Q: The target is a DUF2746 domain-containing protein from Actinomycetota, with this sequence: MEVVVVLALVAGGGLAYRWVRRRPGVPMKWQTSQSVAADLHRRMHRSLDRTRGTVSEARKRGVPTSGYEGLCDRLAATGRAIDDQLVLASQLPPEARHKVLQELRYRIADVEKTGERIGRAALEAATPLVGSIDDALHDINQRLDHHAEAINELRELGG

The starting minibinder is: PSAEEEKARLEGIAFGIMPEAAGLIIETHDKIKELEKELEKVGKDSPEGKKLIKKIEMLKKKLMKLLPIFFDVEIIYAYLINN

A: All structures and outcomes here are computed predictions, untested by experiment.

Q: After D72→E, does the binder hold the target more or less tightly?

A: Less tightly, by prediction. On the binder's second helix, D72 forms a salt bridge with target R143 and a hydrogen bond to H147. The longer glutamate keeps that bridge and adds one to target R117, but loses the hydrogen bond, which may matter more. The starting sequence remains the best design so far, and substitutions carry forward only when they improve on the best.

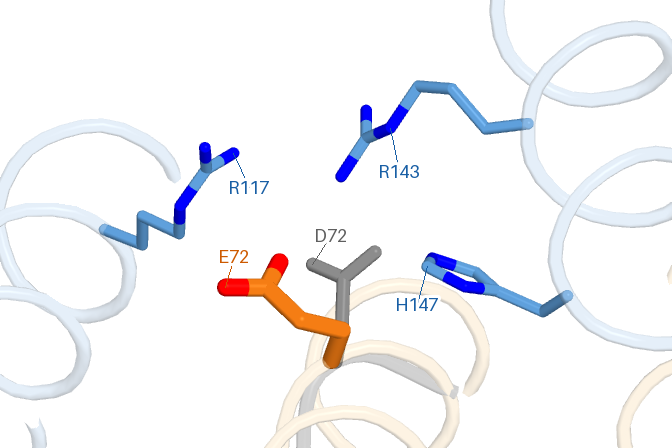
D72→E is shown with the old side chain gray, the new one orange, and target R117, R143 and H147 blue. Each close-up shows one of several predicted models, with close polar atoms joined by dashes; the text counts only contacts that most of the models share.

Q: What happens to binding when the binder carries L66→M?

A: It is predicted to deteriorate sharply. L66, on the second helix, rests against target L154, and with methionine no reliable binding arrangement emerges. Both are hydrophobic, so leucine's branched shape may be what fits.

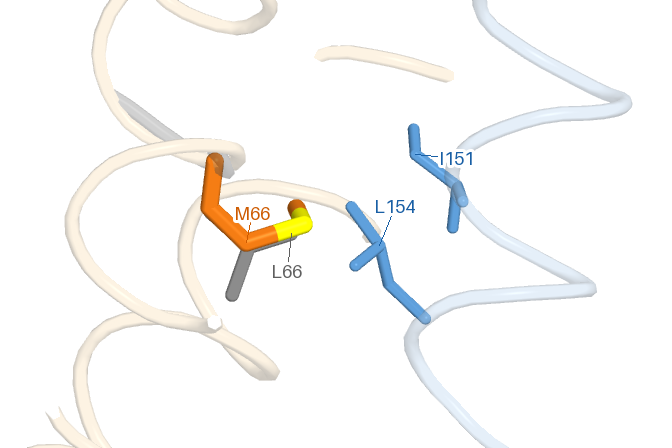
L66→M is overlaid on the earlier pose beside target I151 and L154.

Q: Is K65→G a favourable change?

A: No, the prediction is unfavourable. Binder K65 also lies against target L154, and the glycine design's placement is uncertain. Glycine removes the side chain and tends to loosen helices; either could contribute.

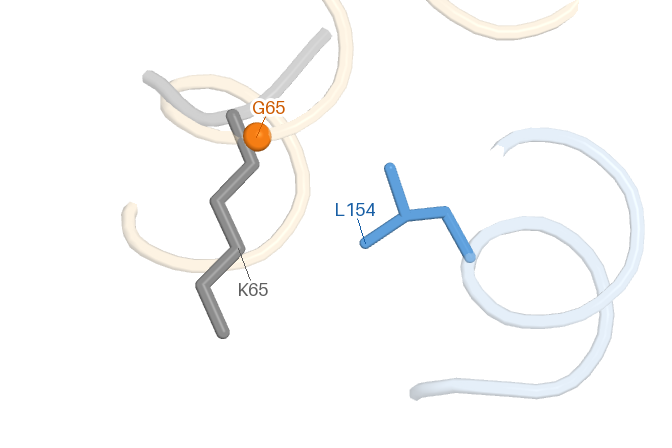
K65→G is overlaid on the earlier pose beside target L154.

Q: How do R9→I and P19→I together affect the favourability of binding?

A: Computed favourability falls steeply, with no clear binding mode. On the binder's first helix, R9 hydrogen-bonds to target N141, while P19 has no lasting target contact. An isoleucine side chain cannot make that bond, but neither substitution can be blamed alone.

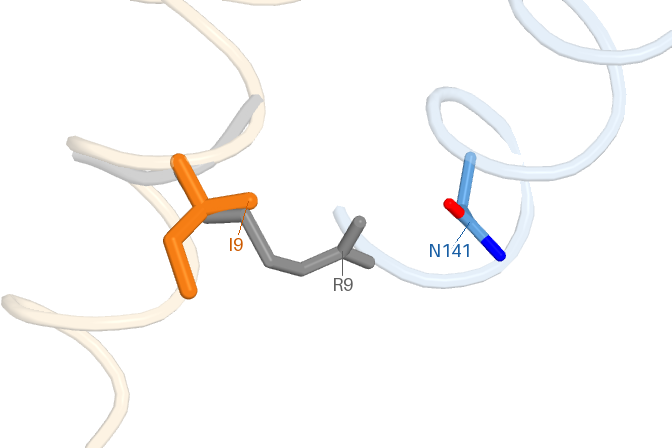
R9→I is overlaid on the earlier pose beside target N141.

Q: So if I introduce I25→T and E74→I, does binding go down?

A: Yes, predicted binding drops. Threonine loses the contact that binder I25 makes with target L7, while isoleucine at 74 touches target L71 as glutamate does. Binder V73 also loses contact with target L144. Reduced hydrophobic packing may explain the pair's result.

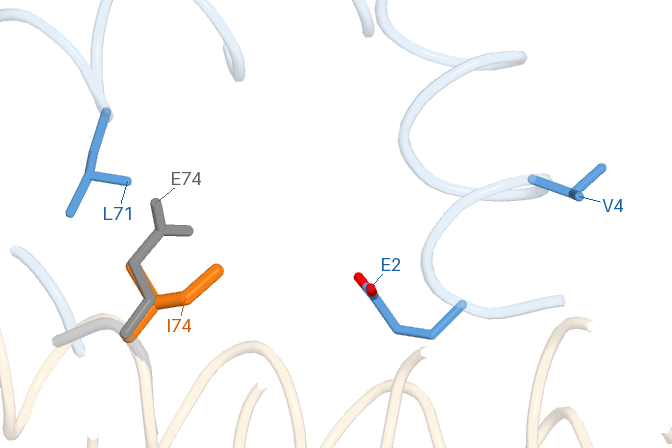
E74→I is shown with target E2, V4 and L71.

Q: After K7→E and I69→E, is binding stronger or weaker?

A: Much weaker, in the model, with no dependable placement. Binder K7 lies along target L137, and binder I69 against target H147 and I151. Putting a charge into the latter patch could be costly, though the charge reversal at 7 may also matter.

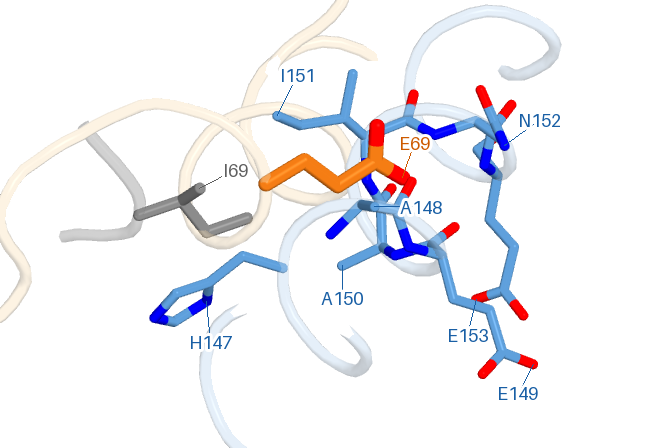
I69→E is overlaid on the earlier pose near target H147, A150 and I151.

Q: What happens to binding with K62→I?

A: It is expected to worsen greatly. Binder K62, on the second helix, hydrogen-bonds to the backbone of target L154 and L157, where a helix ends. Lysine suits the carbonyl oxygens exposed at such ends. Isoleucine cannot replace those bonds, perhaps explaining why the design finds no convincing position.

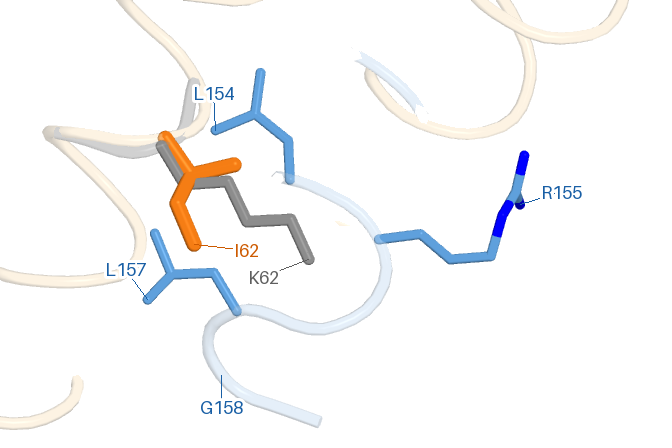
K62→I is overlaid on the earlier pose near target L154, L157 and G158.

Q: Would L10→M be favourable for binding?

A: No, it is modelled as strongly unfavourable, and the docking becomes uncertain. L10, on the binder's first helix, nestles among target L137, I140, N141 and L144. The longer, more flexible methionine may fit this largely hydrophobic surface less snugly.

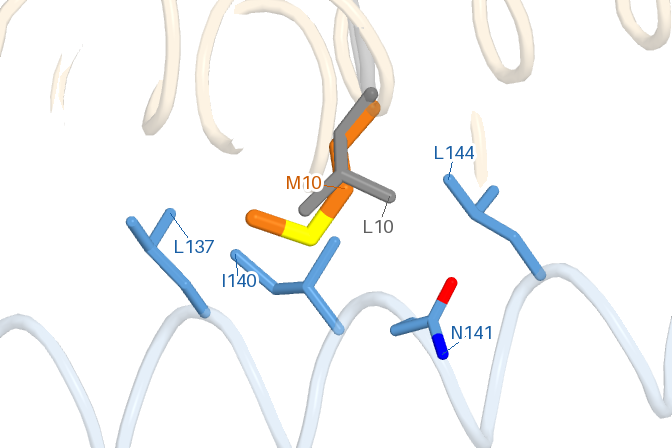
L10→M is overlaid on the earlier pose among target L137, I140, N141 and L144.

Q: How is the favourability of binding affected by N82→D?

A: It is essentially unaffected in the prediction, so the substitution is not kept. Either residue at this binder loop position only grazes target P64 and Y68. The pose shifts, but so marginal a contact seems to tolerate the charge.

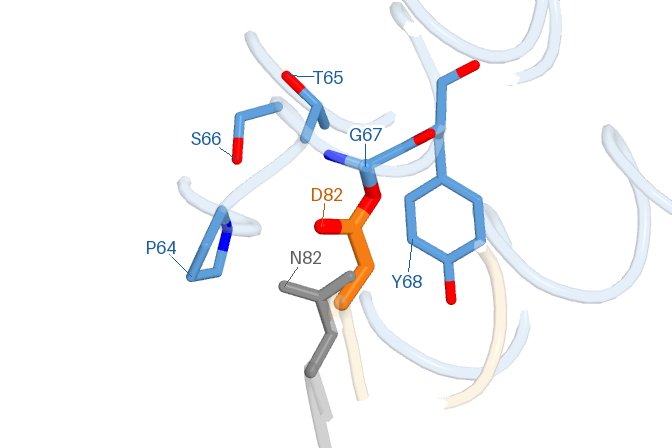
N82→D is shown with target P64, G67 and Y68.

Q: If I introduce E20→Y, does binding go down?

A: Yes, computed binding drops heavily. E20, on the binder's first helix, touches target I151 and forms a salt bridge with R155. The tyrosine design has no trustworthy pose, plausibly because a bulky neutral ring cannot replace that charge pairing.

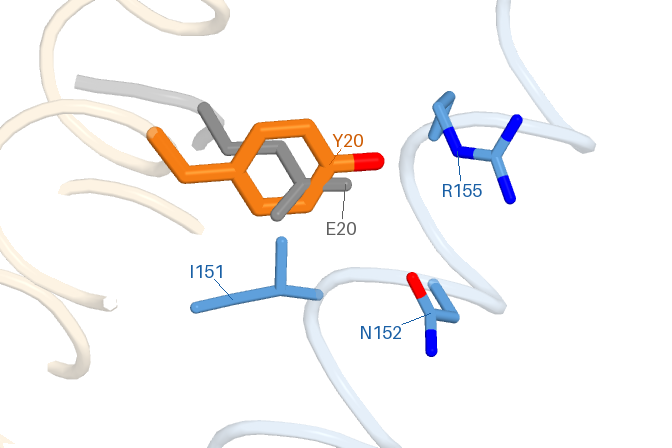
E20→Y is shown with target I151, N152 and R155.

Q: After F71→R, does the binder hold on more or less tightly?

A: Less tightly, the model suggests, and its position is unresolved. F71, on the binder's second helix, presses against target L75 and T114. That patch probably suits an aromatic ring better than a positive charge.

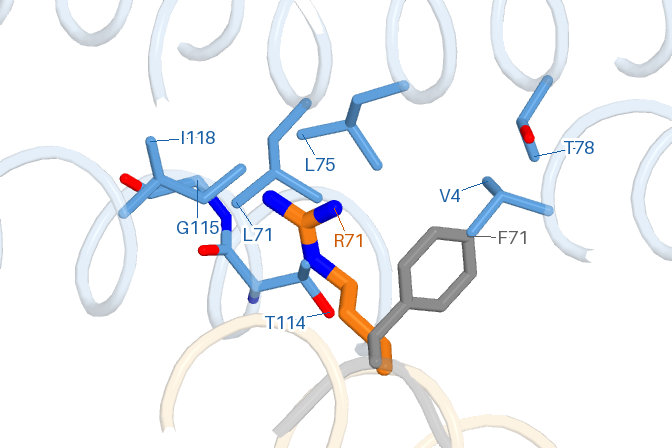
F71→R is overlaid on the earlier pose near target L75, T114 and I118.

Q: What happens when the binder carries I76→L?

A: Predicted binding deteriorates. I76, on the second helix, fits against target I140, R143 and L144, whereas the leucine design cannot be placed reliably. These side chains are the same size, so the branching position may matter.

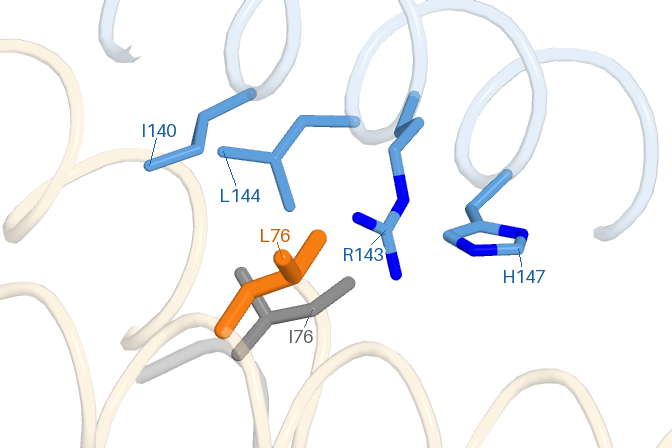
I76→L is shown with target I140, R143, L144 and H147.

Q: Are F70→H and N82→P favourable together?

A: Yes, they are predicted to be, and both enter the best design so far. Neither residue at binder position 70 contacts the target consistently, nor does the new proline, but neighbouring binder N83 now meets target P64. Proline may restrain the loop, although the contributions cannot be separated.

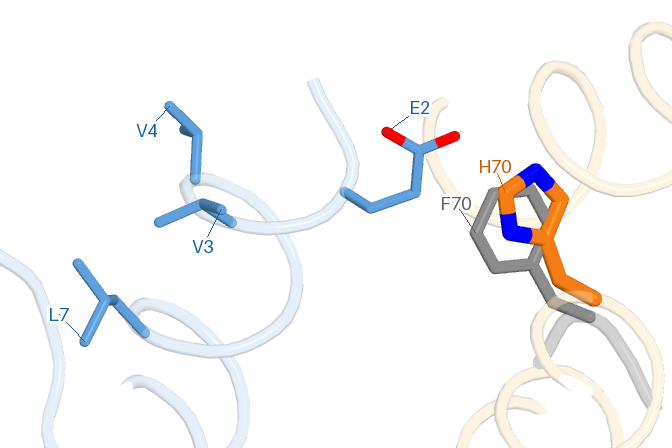
F70→H is shown with target E2, V3, V4 and L7.

Q: How do K7→W and I76→Y affect that design's binding?

A: Modelled favourability goes far down, leaving no credible pose. Large rings replace binder K7, beside target L137, and binder I76, against target I140, R143 and L144. Crowding at 76 would fit its apparent sensitivity to shape, but tryptophan could contribute too.

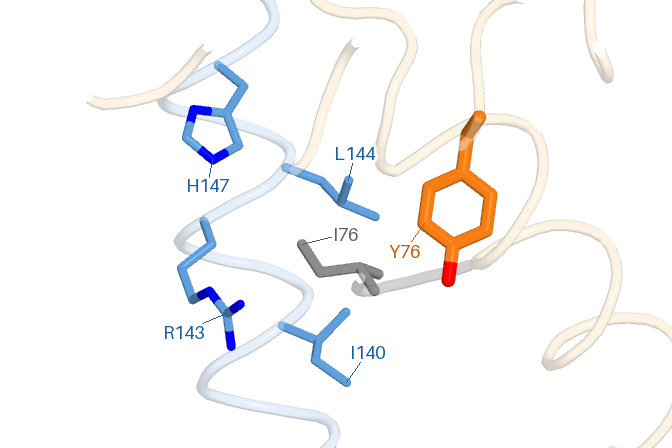
I76→Y is overlaid on the earlier pose near target I140, R143 and L144.

Q: So if I introduce A3→L, does binding go down?

A: No, predicted binding goes up, making this the best design so far. Near the start of the binder's first helix, A3 only brushes target I133, D134 and L137. Leucine reaches far enough to settle against I133 and L137, probably extending the hydrophobic interface.

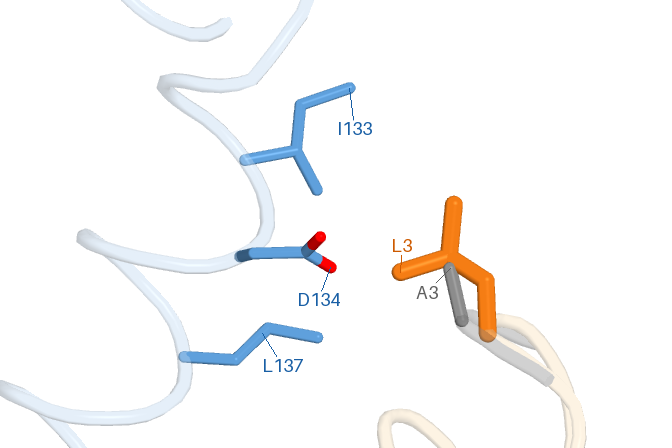
A3→L is shown with target I133, D134 and L137.

Q: After F71→W, is binding stronger or weaker?

A: Stronger, by prediction, and tryptophan joins the best design so far. Binder F71 by now touches target R74 as well as L75 and T114. Tryptophan keeps those partners, and binder A78 gains contact with target G67. Unlike arginine, the larger ring may fill the site while preserving aromatic packing.

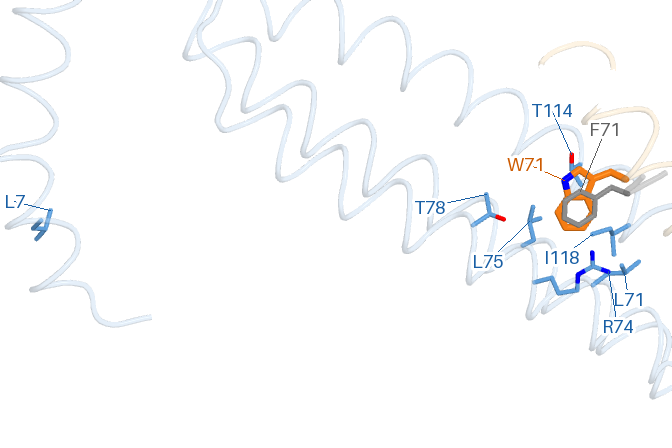
F71→W is shown with target R74, L75 and T114.

Q: What happens to binding with E6→A?

A: It is expected to deteriorate severely, with no well-defined complex. E6, on the binder's first helix, leans on target L137. Alanine may be too short to do so, though that contact alone hardly explains so large an effect.

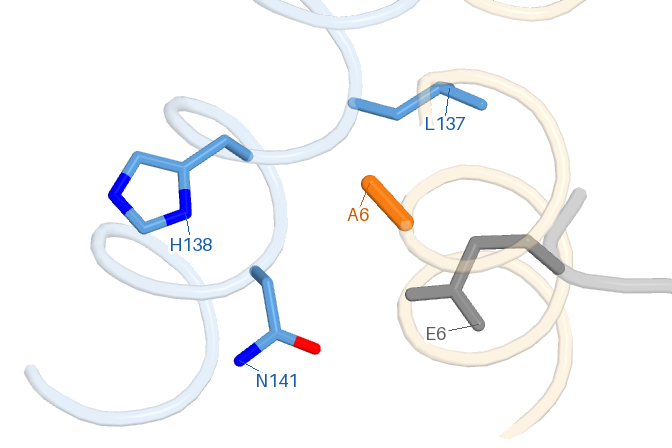
E6→A is overlaid on the earlier pose near target L137, H138 and N141.

Q: Is E74→M a favourable change?

A: No, it is computed to be very unfavourable. In the best design so far, binder E74 forms a salt bridge with target R74, which methionine merely touches. The pose shifts, and binder W71, I75 and A78 lose contact with target R74, I118 and G67, respectively. The charge pair may hold this stretch of helix in place.

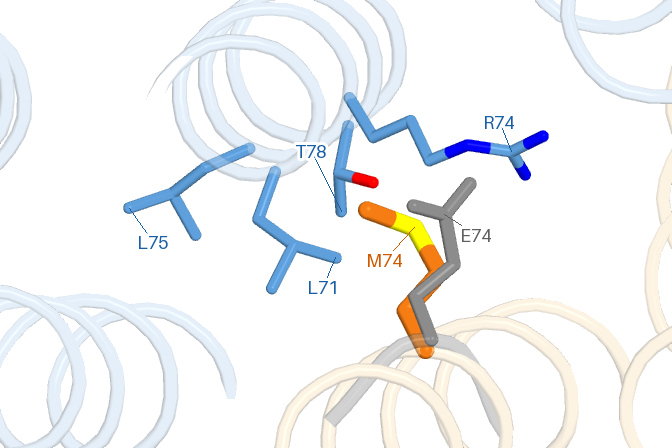
E74→M is shown near target L71, R74 and L75, with the old binder overlaid on the new pose.

Q: Which design is best overall?

A: The one carrying A3→L, F70→H, F71→W and N82→P, predicted to bind far better than the start: PSLEEEKARLEGIAFGIMPEAAGLIIETHDKIKELEKELEKVGKDSPEGKKLIKKIEMLKKKLMKLLPIHWDVEIIYAYLIPN

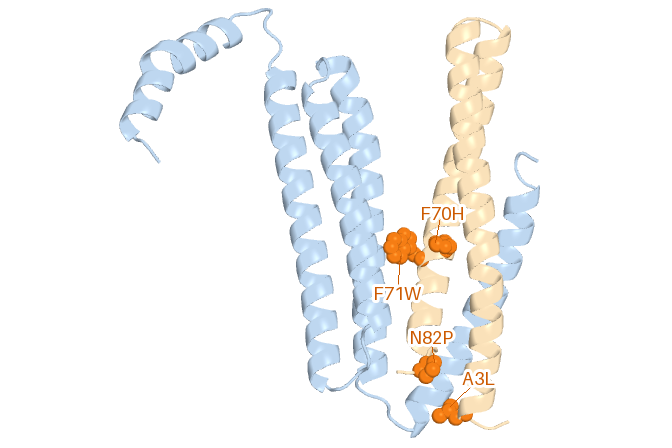
The final complex shows the target pale blue, the binder pale orange, and side chains differing from the start as orange spheres.

Q: What does this target want from a binder?

A: The predictions favour closely fitted hydrophobic side chains along the target's helical surface from I133 to L154, supplied by binder L3, L10, L66, I76 and probably I69. They also favour a large aromatic at binder position 71, against target R74, L75 and T114, and H70 with P82 as a pair.

Around that packing, they favour matched polar partners: binder E20 with target R155, binder D72 with target R143 and H147, binder E74 with target R74, and binder K62 with the target backbone at L154 and L157. They argue against removing these pairings, trimming binder E6 or K65, or putting arginine at 71. Even conservative binder swaps, such as methionine at 10 or 66, glutamate at 72 or leucine at 76, are predicted to weaken binding.